# Substitutions in a nanobody against a CRISPR-associated protein

The target is a bacterial CRISPR-associated protein.

Target sequence: MPAPRLFLLFSHALTGEQERDARTSLGVEEILALPENLQQRWSNVPPNLATLDEHLQPVLDWLGDQARPGDYVLIQGDFGAVYRAVRFALEHGLTPLYATTARRVKETRLPDGRVESNRVFQHVRYRRYE

Starting nanobody, numbered sequentially along the chain: QVQLVESGGALVQPGGSLRLSCAASGRTSGIDEMRWYRQAPGKEREWVAYIFLNTGDTLYEDSVKGRFTISRDDARNTVYLQMNSLKPEDTAVYYCAAWVKSPTRIKLYWGQGTQVTVSS

Computed backbone of the complex, before any changes:
Amino acid sequence: MPAPRLFLLFSHALTGEQERDARTSLGVEEILALPENLQQRWSNVPPNLATLDEHLQPVLDWLGDQARPGDYVLIQGDFGAVYRAVRFALEHGLTPLYATTARRVKETRLPDGRVESNRVFQHVRYRRYE
Amino acid sequence: QVQLVESGGALVQPGGSLRLSCAASGRTSGIDEMRWYRQAPGKEREWVAYIFLNTGDTLYEDSVKGRFTISRDDARNTVYLQMNSLKPEDTAVYYCAAWVKSPTRIKLYWGQGTQVTVSS
Repeated sequence: MPAPRLFLLFSHALTGEQERDARTSLGVEEILALPENLQQRWSNVPPNLATLDEHLQPVLDWLGDQARPGDYVLIQGDFGAVYRAVRFALEHGLTPLYATTARRVKETRLPDGRVESNRVFQHVRYRRYE
Repeated sequence: QVQLVESGGALVQPGGSLRLSCAASGRTSGIDEMRWYRQAPGKEREWVAYIFLNTGDTLYEDSVKGRFTISRDDARNTVYLQMNSLKPEDTAVYYCAAWVKSPTRIKLYWGQGTQVTVSS
């Protein structure tokens, strides 16, 4: 069977940790982002729209054309867009996911002996929408 | 396109050593990770070792830790797998693979494989 792919309905580039986790935990051999025009539609959902079906349809059409049953799709963005895309993915045999993070305190020892503490968000895993 | 050519597969005795090479050619500028896999007869292809080219970090499958070492020669676009203390269960076709990144696509490319046989 061909390896599953990971499609990105996501407003950011994946971090290195996220790319590595997709390769290792999901076993994907290909990761695909939206074409530029569709990325703009996903990233910039107009706040004045009463409904999203027309705005999102080109994105969902592309996903339906490109993806195969068993592929993963990372879905994060506007709450309404996420809901529609998750429903679409489940209806088409795709596995919709989101990336989880954990807050960490990162300490750095400075040359003068002081310790600096910063909060960072670290990738933990891909979690399925259910 | 990226082309990957493995070499160095041979028949060796148990306890022996062997070094595999994987030379990358073509559009190599996007390669960010290279891997070795193996496939024994009647079994699924399994990972063996990874090297991340941006950091130099390596990972090994548990059964080869301490015996196999992945390394690279950036000047030649070549990755090596040094295999020591070889066992009959290491018999397989060994495949090189490379992750290649472009603006909208990250994809794993495969070589054609090289046969390693560990037998008396």

Every structure and binding outcome here comes from prediction rather than measurement.

## R105Y/I106W

Q: In the binder's CDR3 loop, Arg105 forms a salt bridge with target Glu30. Its neighbour Ile106 rests against target Glu19 and Ile31, sharing a backbone hydrogen bond with the latter. Is R105Y/I106W worth synthesizing for tighter binding?

A: No, it is predicted to bind far worse, and the starting design remains the current lead. No reliable complex emerges. Lost charge pairing and added bulk are both plausible causes.

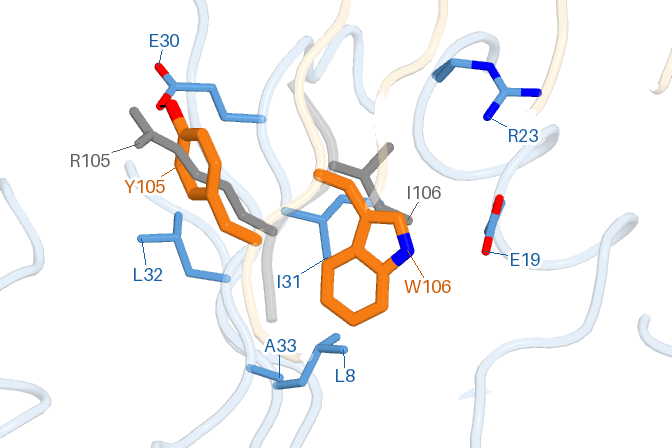
R105Y/I106W near target Glu19, Glu30 and Ile31, with old side chains in grey, new ones in orange and target residues in blue. Dashes in these pictures mark polar contacts in a single prediction; the text follows the consensus of the predictions, so the two can differ.

## D32F/I106L

Q: The binder's Asp32, in CDR1, pairs with target Arg23 but sits near the like-charged target Glu19. Is complex formation favoured or disfavoured by D32F, together with I106L beside target Ile31?

A: Disfavoured, the prediction says. The mutant cannot be placed on the target with confidence, so neither substitution can be singled out.

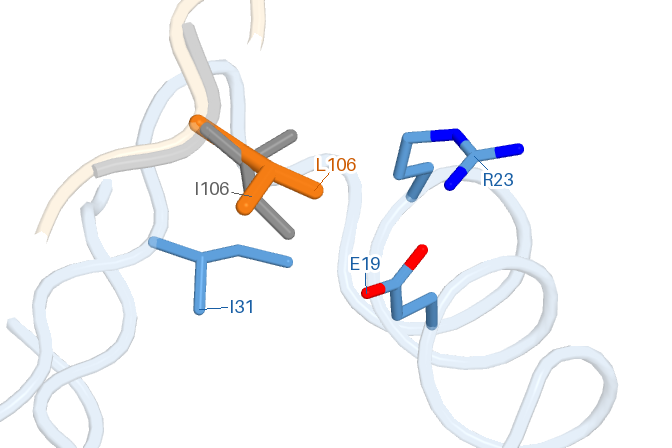
I106L beside target Glu19, Arg23 and Ile31.

## L108Y

Q: The binder's Leu108, in CDR3, lies against target Glu29, and their backbones share a hydrogen bond. Would L108Y strengthen the grip?

A: No, the modelled grip weakens, and the binding geometry becomes uncertain. A larger ring may fit poorly where the two backbones meet.

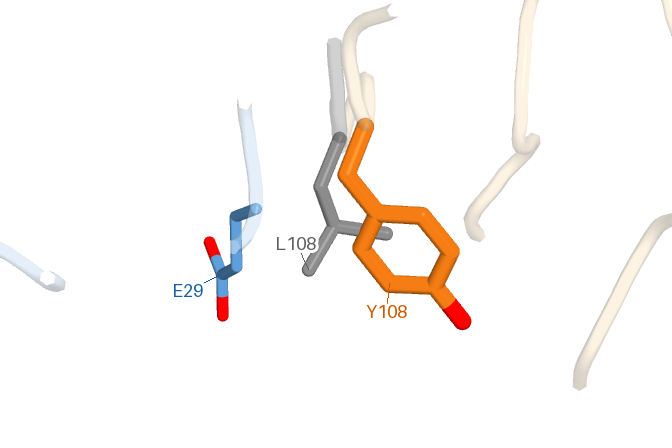
L108Y next to target Glu29.

## D57E/T104N

Q: The binder's Asp57, in CDR2, has no lasting target contact, while Thr104, in CDR3, bonds backbone to backbone with target Ala33. Is D57E/T104N a worse binder than the current lead?

A: No, it is predicted to bind better, and it becomes the current lead. Asn104 keeps the backbone bond and Glu57 still has no steady partner, so the contacts do not explain the gain.

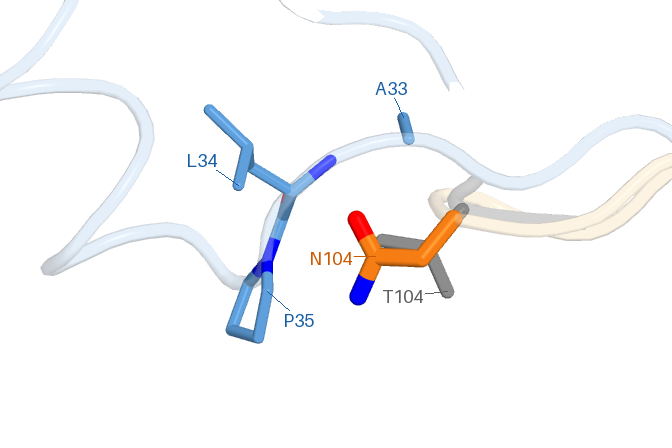
T104N alongside target Ala33, Leu34 and Pro35.

## R105Y/I106Y

Q: Suppose tyrosines replace both the binder's Arg105, paired with target Glu30, and Ile106, against target Glu19 and Ile31. Is this mutant worth making for tighter binding?

A: No, its computed binding is far worse, with no dependable structure to inspect. Losing the salt bridge may contribute, as may crowding from consecutive aromatic residues.

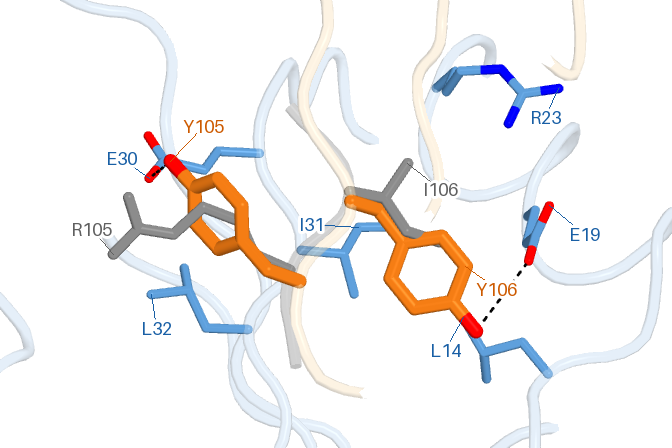
R105Y/I106Y among target Glu19, Glu30, Ile31 and Leu32.

## I106L

Q: Now take I106L alone, which merely moves a branch in the binder side chain touching target Glu19 and Ile31. Does it favour or disfavour the complex?

A: It disfavours the predicted complex. Leucine keeps the same partners and the backbone hydrogen bond, so the contacts give no clear reason. Side-chain shape may matter.

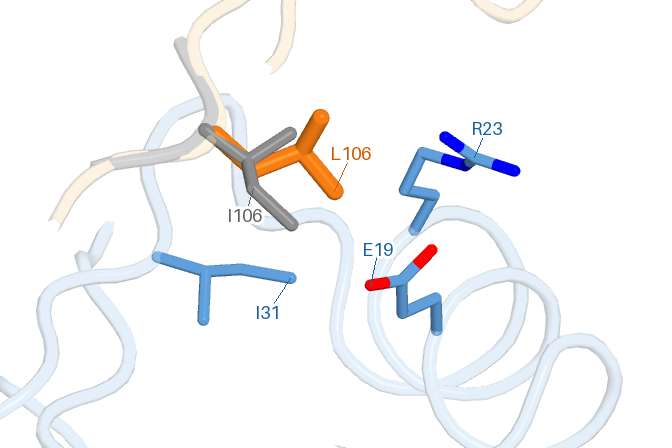
I106L with target Glu19, Arg23 and Ile31.

## I106Y

Q: Would replacing the binder's Ile106 with tyrosine, at that same contact with target Glu19 and Ile31, tighten the hold?

A: No, predicted binding stays roughly where it was, and the current lead stands. Tyr106 preserves the old contacts. The binder's Trp99 gains a hydrogen bond to target Glu19 and contact with Ile31, and its Asn104 bonds to the backbone of target Leu34, all without net benefit. Since this tyrosine is tolerated, the R105Y/I106Y loss probably involves Tyr105, alone or in combination.

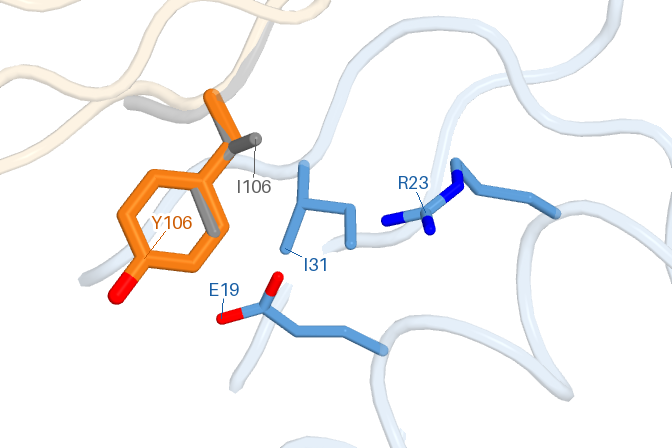
I106Y beside target Glu19, Arg23 and Ile31.

## R35K

Q: The binder's Arg35, in CDR1, sits close to another positive charge, target Arg23. Does R35K make a worse binder than the current lead?

A: Yes, it is expected to bind worse. Lys35 only grazes Arg23. The charge is conserved, and the contacts leave the loss unexplained.

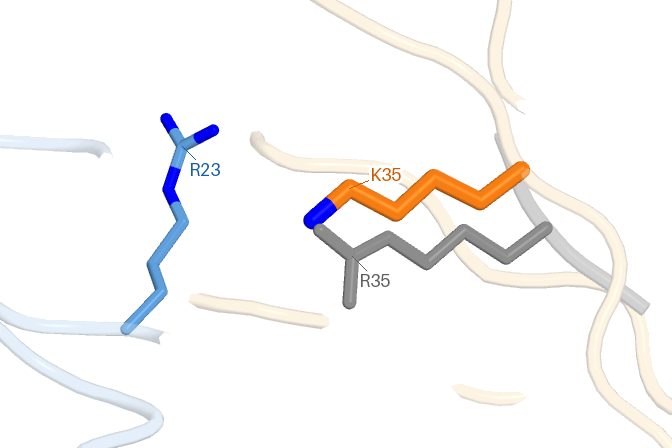
R35K near target Arg23.

## W99Q/R105M

Q: In the binder's CDR3, Trp99 lies across target Arg23, Val28 and Glu29, and Arg105 pairs with target Glu30. Does W99Q/R105M merit synthesis as a tighter binder?

A: No, predicted binding falls sharply, and no trustworthy arrangement is found. Removing a broad aromatic surface and a salt bridge together probably costs too much, though their shares cannot be separated.

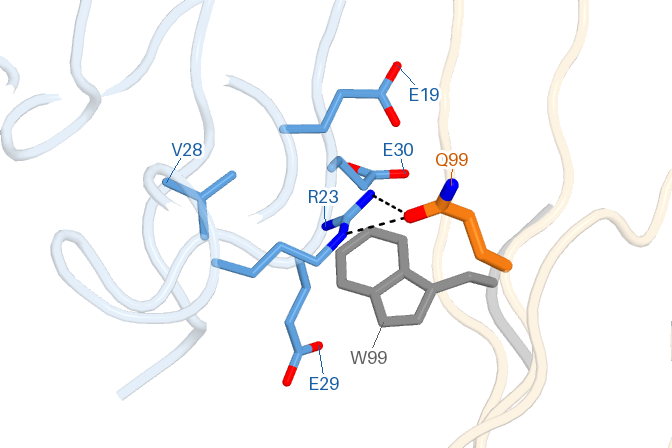
W99Q among target Arg23, Val28 and Glu29.

## R35G/F52E

Q: The binder's Arg35 neighbours target Arg23, and its Phe52, in CDR2, leans on target Arg20. Is complex formation favoured or disfavoured by R35G/F52E?

A: Neither; computed binding is about the same, and the pair is not kept. Gly35 has no steady contact and Glu52 only brushes Arg20. However, the binder's Glu33 gains a salt bridge to target Arg20 and its Trp47 meets target Thr24, which may compensate.

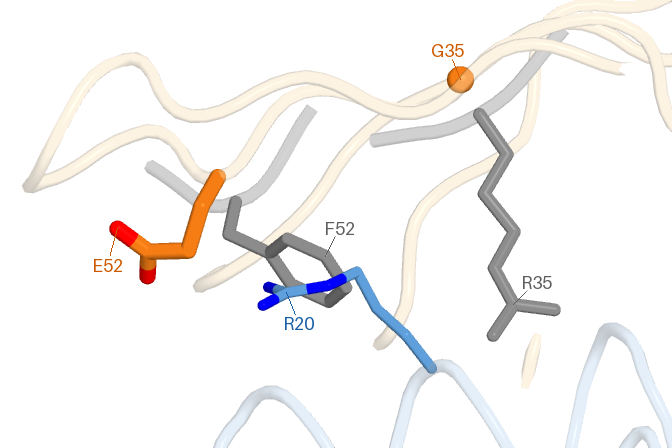
R35G/F52E near target Arg20, with the earlier binder superimposed on the new pose.

## L59I/I106R

Q: The binder's Leu59, in CDR2, makes no consistent target contact, whereas Ile106 touches target Glu19 and Ile31. Would L59I/I106R strengthen the grip?

A: No, the predicted grip weakens. Ile59 remains without a partner, while Arg106 keeps the old contacts and adds a salt bridge to Glu19. The binder's Trp99 also gains contacts with target Glu19 and Ile31. None of this explains the loss, a reminder that an extra salt bridge guarantees nothing.

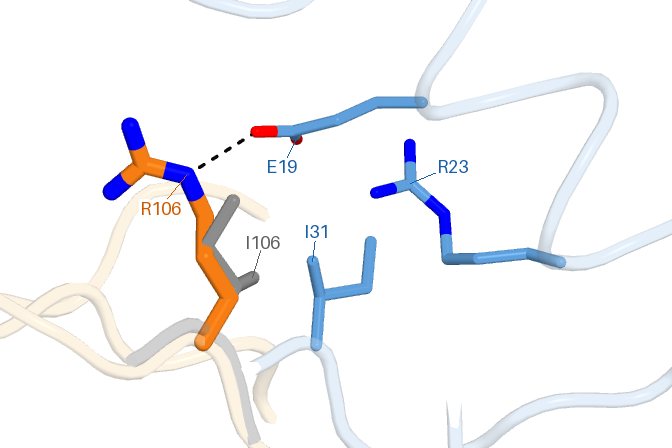
I106R with target Glu19, Arg23 and Ile31.

## I106H/L108K

Q: The binder's Ile106 and Leu108 make both packing and backbone contacts with target Ile31 and Glu29, respectively. Is I106H/L108K a poorer binder than the current lead?

A: Yes, it is predicted to be far poorer, and its position on the target is unresolved. Making both side chains polar may undermine the packing that supports the paired backbones.

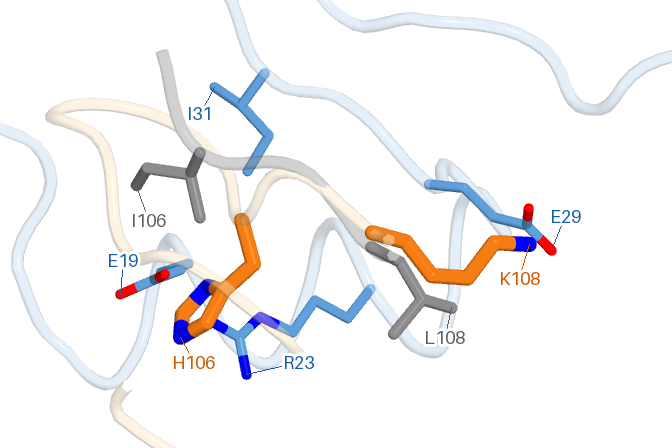
I106H/L108K overlaid on the earlier design's pose, near target Glu19, Glu29 and Ile31.

## R105H

Q: The binder's Arg105 lies along target Glu30 and pairs with its charge. Is R105H worth synthesizing for tighter binding?

A: Probably not; modelled binding looks unchanged, so arginine stays. His105 hydrogen-bonds to Glu30 and touches both it and target Leu32. The salt bridge thus seems replaceable when other close contacts take over.

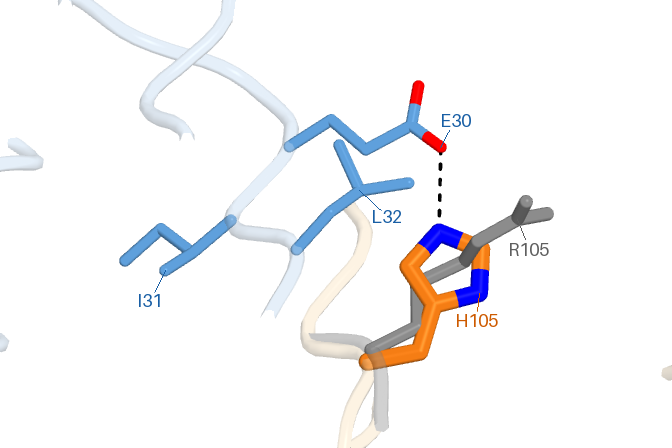
R105H alongside target Glu30, Ile31 and Leu32.

## W99N

Q: The binder's Trp99 spans target Arg23, Val28 and Glu29. Does W99N favour or disfavour complex formation?

A: Formation is predicted to be disfavoured. Asn99 hydrogen-bonds to target Glu19 and Arg23 but gives up the packing. A small amide apparently cannot stand in for the broad indole ring, which also fits the W99Q/R105M result.

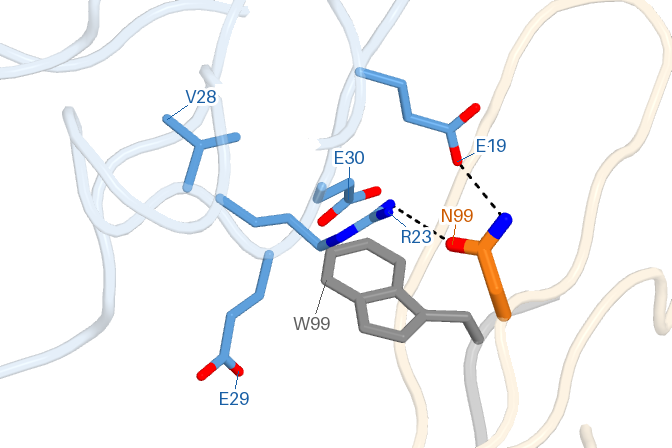
W99N among target Glu19, Arg23, Val28 and Glu29.

## D32L/F52M

Q: In the current lead, Asp32 sits near the negative charge of target Glu19, and Phe52 rests on target Arg20. Would D32L/F52M give a firmer grip?

A: No, the computed grip loosens. Leu32 scarcely reaches Glu19, Met52 has no stable contact, and the binder's Lys101 loses its salt bridge to Glu19. These losses probably outweigh any relief of charge repulsion.

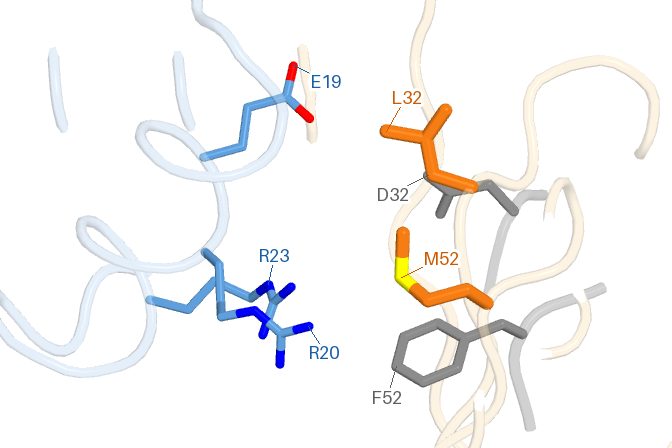
D32L/F52M beside target Glu19, Arg20 and Arg23.

## F52E/K101G

Q: The binder's Phe52 contacts target Arg20, and its Lys101, in CDR3, pairs with target Glu19. Does F52E/K101G bind worse than the current lead?

A: Yes, far worse by prediction, with no convincing complex. Because F52E is tolerated alongside R35G, suspicion falls on K101G, which removes a charge and may loosen the loop. No mutant tests it alone, however.

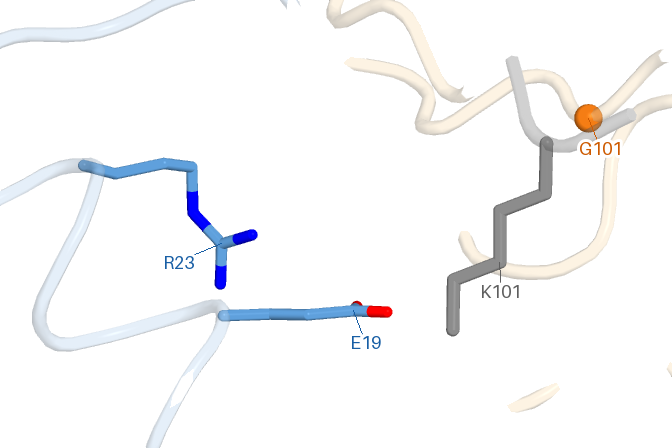
K101G near target Glu19 and Arg23.

## T55D

Q: The binder's Thr55, in CDR2, has no persistent contact with the target. Is T55D worth making if the goal is tighter binding?

A: Yes, likely worth it: predicted binding improves, and T55D joins D57E/T104N in the current lead. Asp55 forms a salt bridge with target Arg20. The gain probably comes from giving that arginine an acidic partner at a previously idle position.

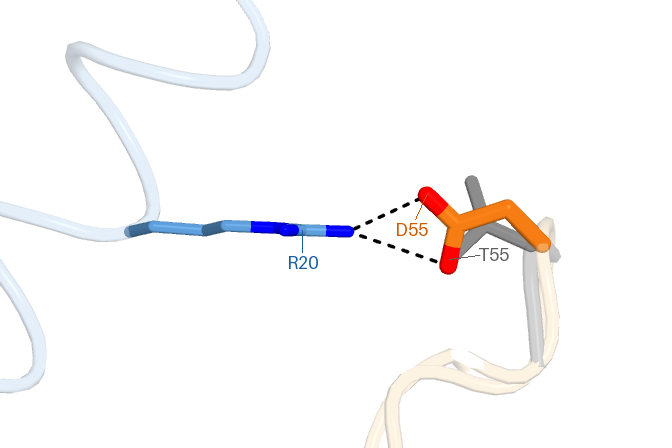
T55D near target Arg20, with the earlier binder superimposed on the new pose.

## D32I/N54D

Q: The binder's Asp32 pairs with target Arg23 while lying near target Glu19, and its Asn54, in CDR2, just skims target Arg20. Is complex formation favoured or disfavoured by D32I/N54D?

A: Favoured in the prediction, and both substitutions are kept. Ile32 settles against Arg23, and Asp54 forms a salt bridge with Arg20. The binder's Phe52 and Lys101 also gain packing against target Thr24 and Glu19, respectively. Less repulsion near Glu19 and more attraction to Arg20 may both help, but neither substitution is isolated.

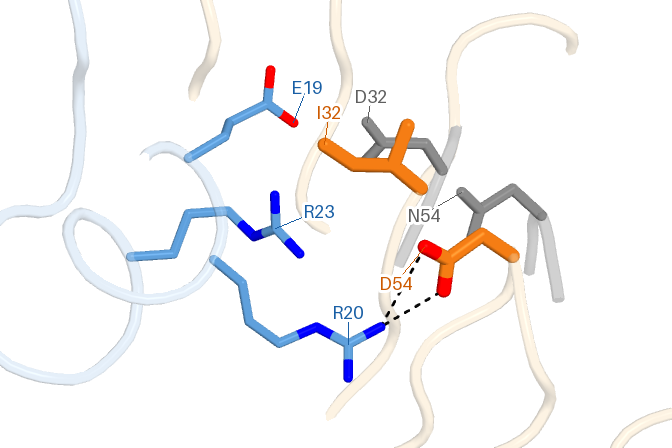
D32I/N54D with target Glu19, Arg20 and Arg23.

## D32I/N54D/T55D/D57E/T104N

The best design overall carries these five substitutions. It is predicted to bind far better than the start, with a confidently modelled interface.

Final sequence: QVQLVESGGALVQPGGSLRLSCAASGRTSGIIEMRWYRQAPGKEREWVAYIFLDDGETLYEDSVKGRFTISRDDARNTVYLQMNSLKPEDTAVYYCAAWVKSPNRIKLYWGQGTQVTVSS

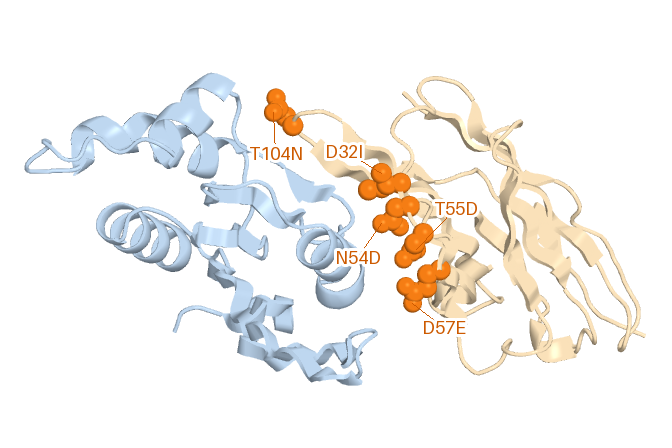
The whole final complex, with the target in pale blue, the binder in pale orange and side chains that differ from the start as orange spheres.

What, then, does this target want? The predictions favour a CDR3 that runs along the target's strand, with binder positions 104, 106 and 108 bonding to the backbones of target Ala33, Ile31 and Glu29. Isoleucine or tyrosine suits 106, leucine suits 108, and arginine or histidine at 105 serves target Glu30. The binder's Lys107 and framework Trp110 add contacts with target Glu30 and Glu29, respectively.

At the target's helix, the predictions favour matched charges supported by packing. The binder's Asp54, Asp55 and Glu57 all pair with target Arg20, its Glu33 with target Arg23, and its Lys101 with target Glu19. Binder Trp99 and Ile32 lie against Arg23, whose backbone takes a hydrogen bond from binder Arg35, while the binder's aromatic Tyr50 and Phe52 cover target Thr24.

The predictions argue against a small polar residue at binder position 99, lysine at 35, leucine at 106 and tyrosine at 108. With less certainty, because the evidence comes from paired substitutions, they also discourage tyrosine at 105, arginine at 106, polar residues at both 106 and 108, and the loss of Lys101.